# Substitutions in a minibinder against a hemerythrin domain

The target was a hemerythrin domain-containing protein from Caulobacteraceae, or possibly one domain of it. The binding site was a mostly helical surface that mixed charged and polar side chains with nonpolar ones. All structures and binding effects described here were predicted by computation, and none was measured in a laboratory.

Target sequence: MAPSRAQVAETPDDLLSDPIAWLFAEHHRHRQFCDLMQRTSMATNYDEALLSWLLDFVVHELALHVLDEEEDLFPLMRARAQPEDDLDKVLTRLSGEHAKDLTRAAAVRRHLETCLRQQAPISRSNVRRRALESFAVQERSHLALENAVVLPIARLRLTERDLVELSNRLATRRGIARRPARRADPKIGAG

Starting binder, 64 residues: MGKKTVKIIFEAMIEMIEYKLANGIPTGQYIEEIKVPLDIIEENGNKELYSKMSKVLDKVKAAN

Backbone model:
């Protein structure tokens, strides 16, 4: 099938009431993005709309996801970690991967901008094709570690109050209005 | 990662994947994703859990 942005699902905003499930869905969306990028890198036709969409995603969505984890998720997890989780080593590794991903994303951005300026498909340049393929492979491996370890430990360790805070921060970063419930009067919820 | 945490999270993952297989829910994503659990379990030294996860991967491959 020809590459199409329809191959990347949208994550429903109402899933934010369960922020761990929302993060799993975001990882699925980003995996689909990586698959699409890889397929597009092989395509021989020039598709300006698709290249523009890939560019916008790599510039905007990747950085948002890194912030979701570095600013919101990981600090909460570190606060709830048990010694047996040995979480610091995993999170430190993932933070290092985020830095490398942003560097690779900057290179991918430049390749996509060049293709748009030249009105040329990615596949015309082996260097560009390999850069997009390498990004997709590395990002899928990164997401697999998060799905296998980080999100399950978050589900195991984060409290209900932590999850509400996480939901609110994720929504705020995206400007999504959330009003399913105002935070309850502390006396009602504190017990 | 400690042995208790490894056991808790990956036994739950096995149960979830087997539930999906039994109920016809898509499992194809796990072909790639199970590689990370297998590496972690191997480093942890839990041979029984490694064998269980490997068998689950075989089932997923057969279904996809």
């Amino acid at each position: 099938m020809a590459p199409s942005r329809a191959q990347v699902a949208e994550t429903p905003d109402d899933l934010l009431s369960d922020p761990i499930a929302w993060l799993f869905a975001e990882h699925h969306r980003h995996r689909q993005f990586c698959d699409l990028m890889q397929r597009t890198s092989m395509a021989t036709n020039y598709d300006e709309a698709l290249l523009s969409w890939l560019l916008d995603f790599v510039v905007h969505e990747l950085a948002l996801h890194v912030l979701d984890e570095e600013e919101d998720l990981f600090p909460l997890m570190r606060a709830r970690a048990q010694p047996e989780d040995d979480l610091d080593k995993v999170l430190t590794r993932l933070s290092g991967e985020h830095a490398k991903d942003l560097t690779r994303a900057a290179a991918v951005r430049r390749h996509l901008e060049t293709c748009l300026r030249q009105q040329a498909p990615i596949s015309r340049s082996n260097v560009r094709r390999r850069a997009l393929e390498s990004f997709a492979v590395q990002e899928r491996s990164h997401l697999a570690l998060e799905n296998a370890v980080v999100l399950p430990i978050a589900r195991l360790r984060l409290t209900e109050r932590d999850l509400v805070e996480l939901s609110n921060r994720l929504a705020t970063r995206r400007g999504i209005a959330r009003r399913p419930a105002r935070r309850a009067d502390p006396k009602i919820g504190a017990g | 990662m400690g042995k208790k945490t490894v056991k808790i999270i990956f036994e739950a993952m096995i149960e979830m994947i087997e539930y999906k297989l039994a109920n016809g829910i898509p499992t194809g994503q796990y072909i790639e994703e199970i590689k990370v659990p297998l590496d972690i379990i191997e480093e942890n030294g839990n041979k029984e859990l490694y064998s269980k996860m490997s068998k689950v991967l075989d089932k997923v491959k057969a279904a996809n």

In the starting model, the binder's N-terminus and first helix ran from target Glu84, Asp85 and Asp86 across a nonpolar patch of Ala148, Val149, Pro152, Ile153 and Leu156. Its second helix faced the target between Arg140 and Ala148. Each mutant was made from, and compared with, the best design up to that point, called the parent sequence.

## Helix 2 beside target Asn147

The first mutant, Glu33→Tyr in the binder's second helix, showed a large decrease in predicted affinity. The glutamate had rested against target Ala144 and Asn147 and hydrogen-bonded to the asparagine. The mutant could not be placed on the target with confidence. A bulky, neutral ring was probably a poor substitute for a carboxylate here, and the starting design remained the parent.

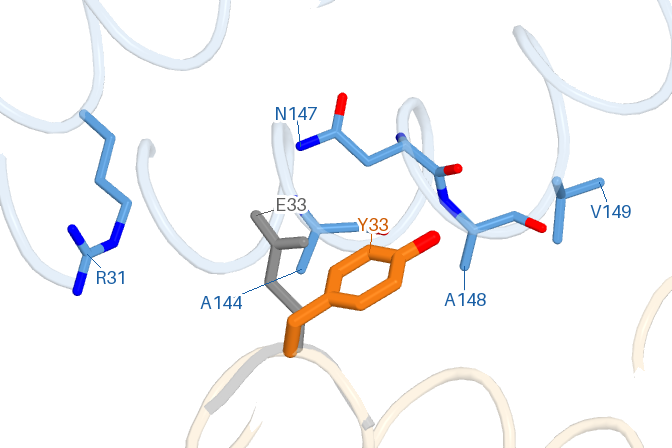
Glu33→Tyr overlaid on the parent's pose near target Arg31, Ala144 and Asn147, with the old side chain gray, the new one orange and target residues blue. Each close-up shows one of several predicted models, with close polar atoms joined by dashes; the discussion ignores those that don't recur across predictions.

## The N-terminus and helix 1

Met1→Tyr, at the binder's N-terminus, decreased predicted affinity. Methionine had lain against target Val149 while its backbone hydrogen-bonded to target Asp86. No reliable binding mode emerged with tyrosine, whose rigid ring may have fitted less easily than a flexible chain. The substitution was dropped.

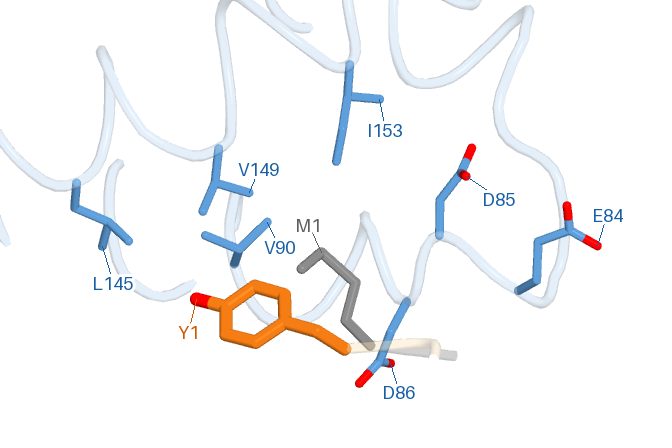
Met1→Tyr with target Asp85, Asp86, Val149 and Ile153.

With Phe10→Tyr in the first helix, predicted affinity increased. Phenylalanine had simply touched target Ala148, whereas tyrosine hydrogen-bonded to that residue's backbone. The added hydroxyl plausibly fixed the ring in place.

Elsewhere, binder Gln29 gained a hydrogen bond to target His28, and binder Glu33 a salt bridge to target Arg31. Binder Thr5 lost its hydrogen bond to the backbone of target Glu84, and contacts with target Ala144 and Leu145 lapsed. This mutant became the parent sequence.

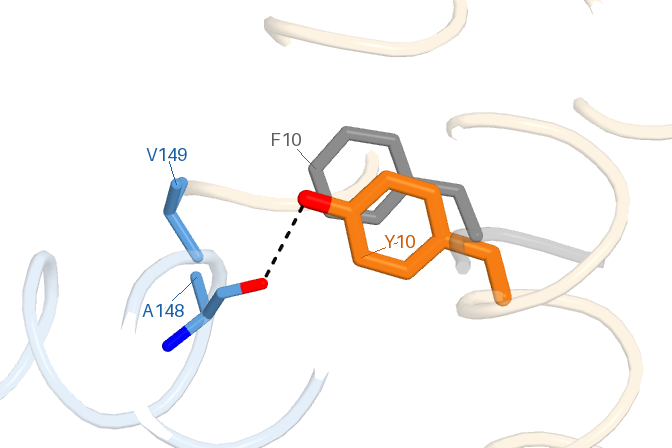
Phe10→Tyr beside target Ala148 and Val149.

Lys4→Asn, early in the first helix, caused a steep decrease in predicted affinity. Lysine had lain along target Glu84, and the mutant had no dependable pose. Asparagine is shorter, uncharged and less favorable in helices, and any of these differences could have mattered beside an acidic residue. Lys4 stayed.

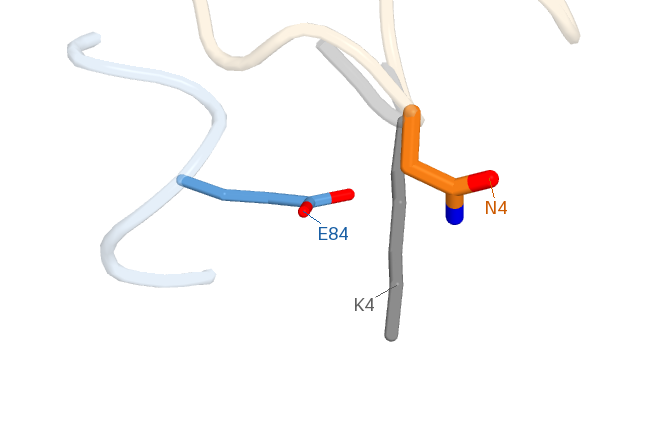
Lys4→Asn next to target Glu84.

Predicted affinity decreased sharply for Gly2→Ile, in the N-terminal loop. The glycine had made a backbone-to-backbone hydrogen bond with target Glu84, and with isoleucine the complex became uncertain. Glycine allows close approaches and unusual backbone angles, which a branched side chain may have prevented. The parent was kept.

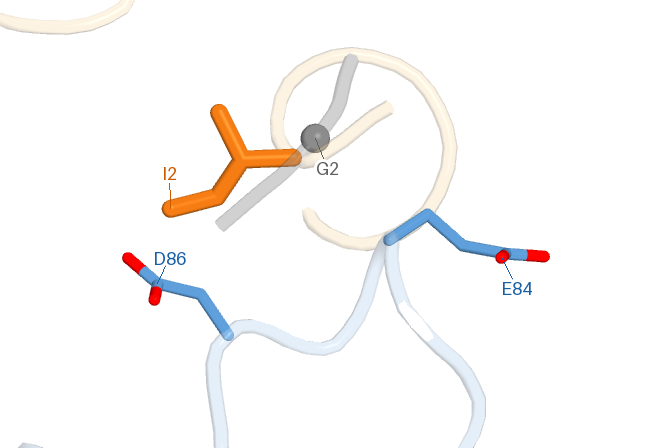
Gly2→Ile near target Glu84 and Asp86.

## The loop and helix 2

Gln29→Tyr, in the loop before the second helix, left predicted affinity about the same. Glutamine had touched and hydrogen-bonded to target His28, while tyrosine found no lasting partner. Binder Met1 picked up a contact with target Asp85, and binder Val36 one with target Leu145. Either these offset the loss or the hydrogen bond had been worth little. The parent did not change.

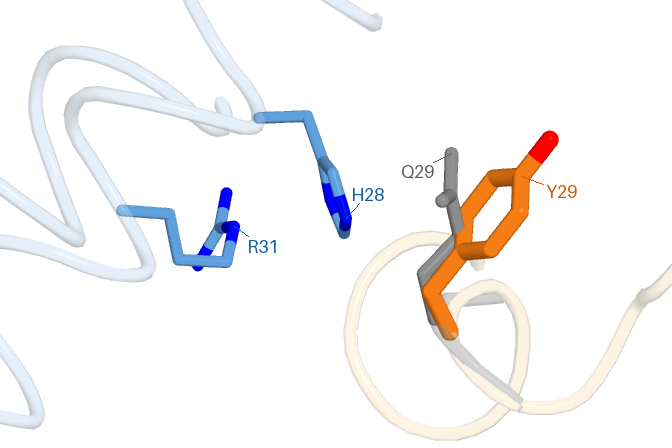
Gln29→Tyr with target His28 and Arg31.

A large decrease in predicted affinity followed Pro37→Trp in the second helix. Proline had sat against target Ala148, and the mutant yielded no trustworthy arrangement of the two proteins. Tryptophan may have been too big for such a close approach, or removing proline may have reshaped the helix. Pro37 was retained.

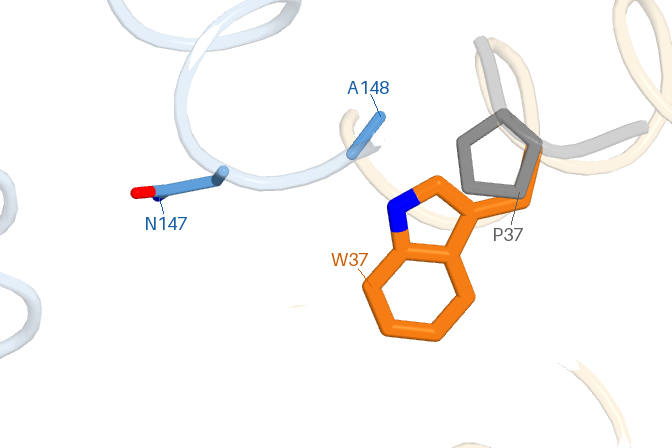
Pro37→Trp superimposed on the parent's pose, beside target Asn147 and Ala148.

Glu32→Asp, also in the second helix, made no appreciable difference to predicted affinity. The glutamate had formed a salt bridge with target Arg140, but the shorter aspartate held no consistent contact. The hydrogen bond from binder Gln29 to target His28 disappeared too. Neither interaction seemed to contribute much, as is common for polar pairs exposed to water. The substitution was not adopted.

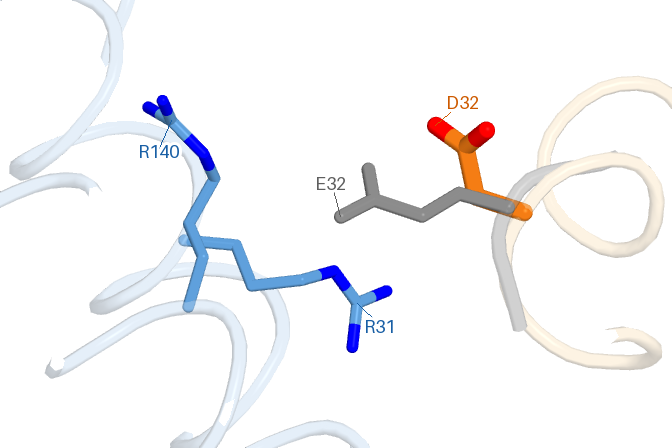
Glu32→Asp with target Arg31 and Arg140.

## The nonpolar patch, from target Ala148 to Leu156

For Tyr10→Gln, predicted affinity decreased greatly. Tyrosine had hydrogen-bonded to the backbone of target Ala148, and the glutamine mutant could not be docked convincingly. Glutamine can also donate hydrogen bonds, so that ability alone was not enough. Taken with the phenylalanine result, this suggested that the ring supplied shape and reach, and the hydroxyl added to them. Tyr10 stayed.

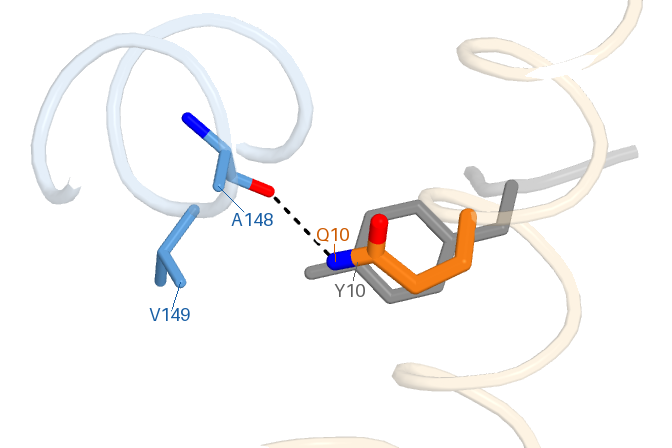
Tyr10→Gln beside target Ala148 and Val149.

Ile8→Ala, in the first helix, decreased predicted affinity by a wide margin. Isoleucine had nestled against target Leu156, and no well-defined complex was found with alanine. A lone methyl group probably could not bury the same nonpolar surface, although an effect on the binder's own fold was also possible. The parent kept Ile8.

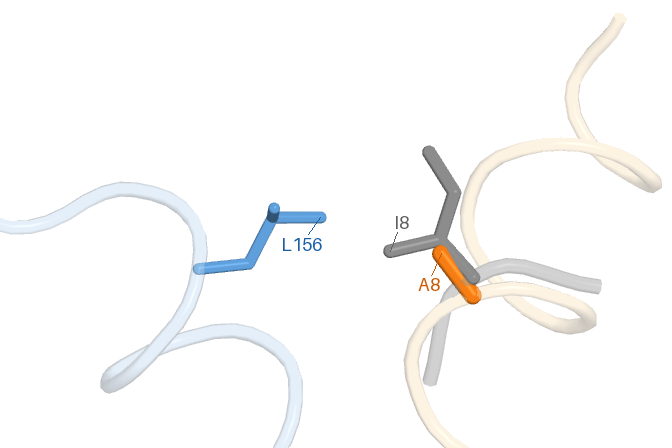
Ile8→Ala placed on the parent's pose, facing target Leu156.

The Met1→Phe mutant showed a decrease in predicted affinity. In this parent, methionine touched target Val149 and Ile153. Phenylalanine kept Val149 but traded Ile153 for target Val90. Both aromatic replacements had now fared worse than methionine, suggesting that a pliable chain followed this surface better than a flat ring. Met1 remained.

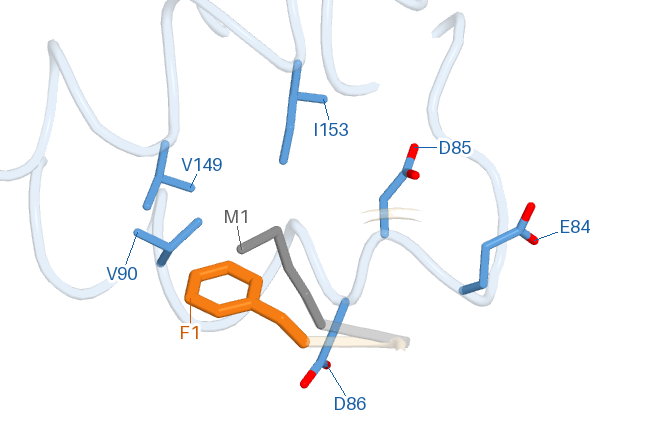
Met1→Phe among target Val90, Val149 and Ile153.

## Around target His28 and Arg31

Gln29→Phe in the binder's loop increased predicted affinity. Glutamine's hydrogen bond to target His28 was lost, and the new ring only grazed target His28 and Arg31. Binder Glu33 gained contact with target Asn147, while binder Glu32 lost its salt bridge to target Arg140. These contacts did not clearly explain the gain, or why tyrosine had not produced it. The mutant became the parent sequence, carrying Tyr10 and Phe29.

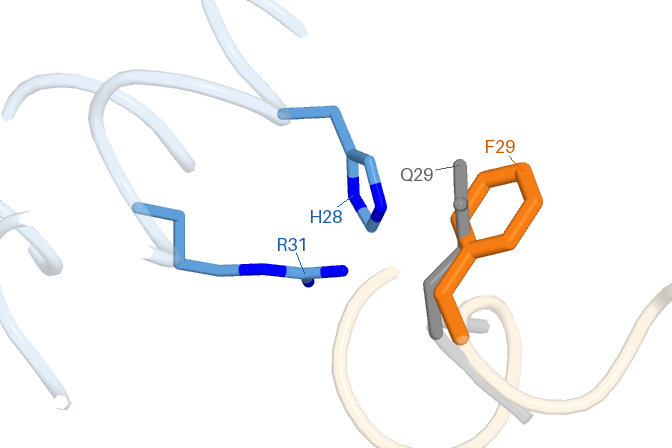
Gln29→Phe near target His28 and Arg31.

Glu33→Asp brought a large increase in predicted affinity. Aspartate preserved the glutamate's salt bridge to target Arg31, along with its hydrogen bond and close contact with target Asn147, using a chain one carbon shorter. New contacts joined binder Ile9 to target Leu156, binder Phe29 to target Phe24, and binder Tyr30 to target His28. Binder Thr5 moved off target Ile153.

The shorter side chain may have drawn the binder closer, and it had less flexibility to give up on binding. That reading also fitted the poor result with bulky tyrosine. Asp33 was carried into the parent sequence.

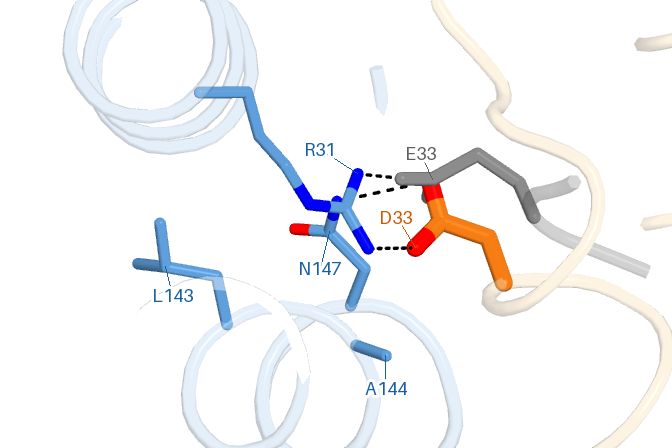
Glu33→Asp with target Arg31, Ala144 and Asn147.

## The acidic edge at target Glu84 and Asp85

Predicted affinity was essentially unchanged by Lys4→Arg. Lysine had touched target Glu84, whereas arginine made no persistent contact with the target. That particular contact therefore seemed dispensable. What arginine shared with lysine, and asparagine lacked, was length, positive charge and a preference for helices. The parent kept its lysine.

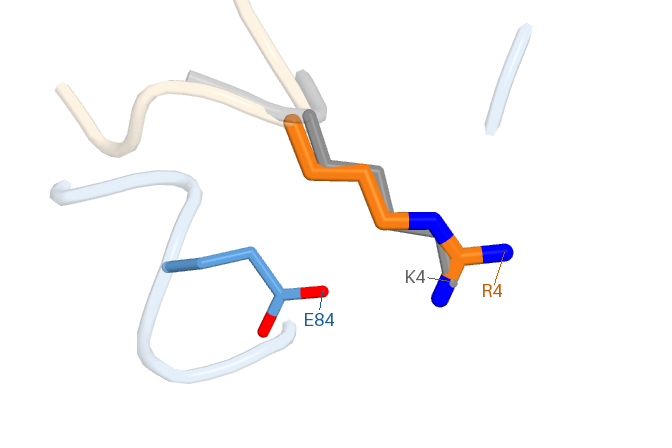
Lys4→Arg next to target Glu84.

Thr5→Val, in the first helix, had little effect on predicted affinity. Threonine had touched target Glu84 and Asp85 and hydrogen-bonded to the latter. Valine, similar in shape but without a hydroxyl, kept only the Glu84 contact, and binder Ile8 slipped away from target Leu156. The hydrogen bond was apparently not essential. The neutral result was harder to square with Ile8→Ala, unless isoleucine did more than touch Leu156. Thr5 stayed.

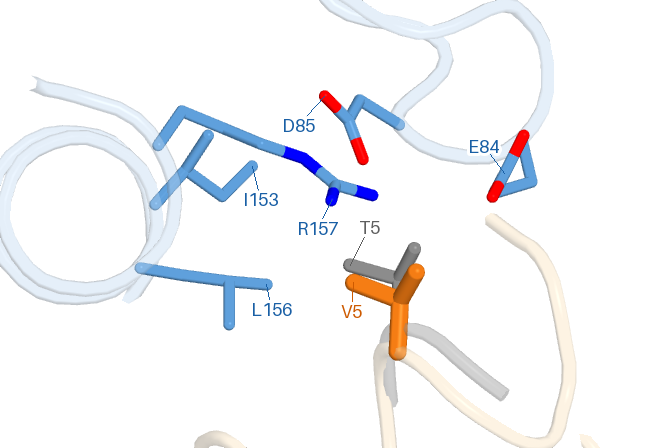
Thr5→Val with target Glu84, Asp85, Ile153 and Leu156.

## The loop and helix 2 facing target Arg31

Glu32→Asp, now made in the parent with Phe29 and Asp33, again left predicted affinity about level. Both glutamate and aspartate merely brushed target Arg31 and Ala144, consistent with a peripheral position where chain length mattered little. Glu32 was kept.

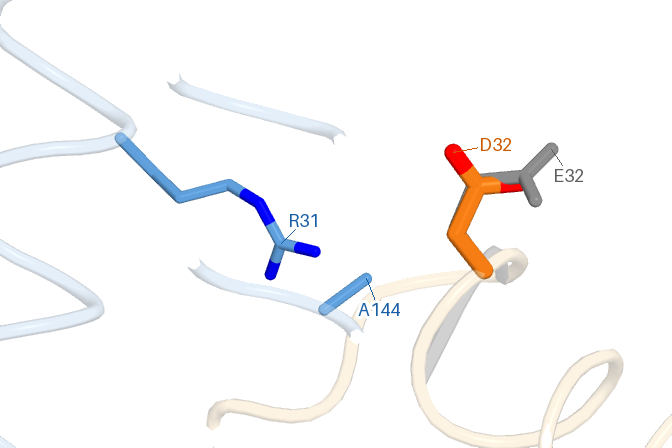
Glu32→Asp near target Arg31 and Ala144.

With Tyr30→Met in the loop, predicted affinity held roughly steady. Tyrosine had leaned on target His28 and Arg31, and methionine reached only the arginine. Meanwhile binder Thr5 regained target Ile153, and binder Glu32 touched target Ala144 and restored its salt bridge to target Arg140. The gains and losses may have balanced, and the parent was unchanged.

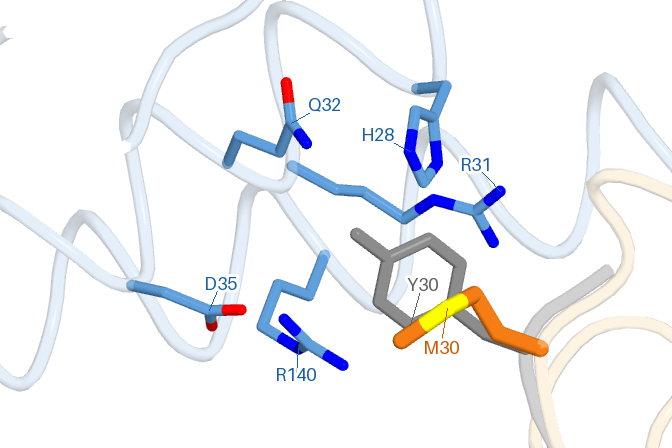
Tyr30→Met beside target His28 and Arg31.

Asp33→Asn decreased predicted affinity drastically. Aspartate had held a salt bridge with target Arg31 and a hydrogen bond with target Asn147. Asparagine made neither and only skimmed those residues and target Ala144. Binder Tyr30 lost both its partners, binder Phe29 gained contact with target His28, and binder Glu32 came close to the like-charged target Asp35. Because asparagine is nearly the size of aspartate, the missing negative charge was the likeliest cause. Asp33 was retained.

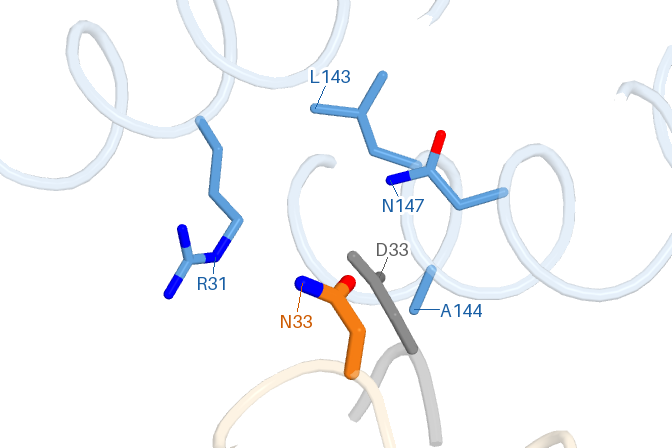
Asp33→Asn with target Arg31, Ala144 and Asn147.

## What the target favored

The best design combined Phe10→Tyr, Gln29→Phe and Glu33→Asp. Its predicted affinity was far higher than that of the starting binder, and its interface was modelled with confidence.

Best design: MGKKTVKIIYEAMIEMIEYKLANGIPTGFYIEDIKVPLDIIEENGNKELYSKMSKVLDKVKAAN

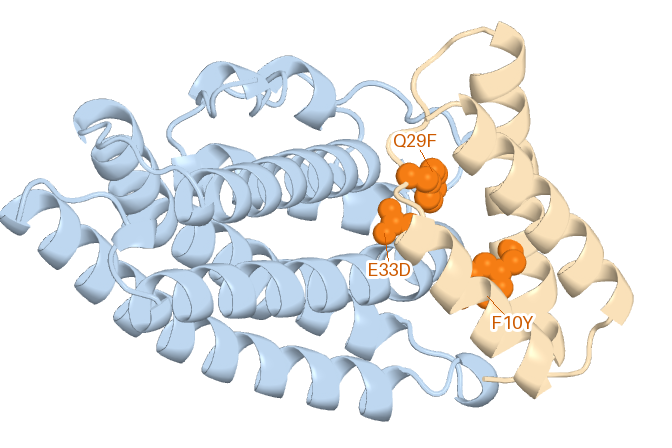
The whole complex, with the target pale blue, the binder pale orange and the side chains that differ from the start as orange spheres.

The predictions favored a short, negatively charged side chain at binder position 33, linking target Arg31 and Asn147. Glutamate did less well, and the neutral replacements did far worse. At position 10 they favored tyrosine, a ring with a hydroxyl able to reach the backbone of target Ala148. Phenylalanine was preferred at position 29, where it ended up against target Phe24.

On the nonpolar patch, the models favored flexible Met1 and a sizable hydrophobic residue at position 8, with binder Ile9 covering target Pro152 and Leu156. Beside target Glu84, they favored glycine at position 2 and a long, positive side chain at position 4. Binder Pro37 sat against target Ala148 along with Val36, which, like Ile9, was never varied. Positions 5, 30 and 32 tolerated the substitutions tried.

The changes to avoid, according to the predictions, were aromatic rings at position 1, bulk at positions 2 and 37, shortened side chains at positions 4, 8 and 10, and loss of the negative charge at position 33.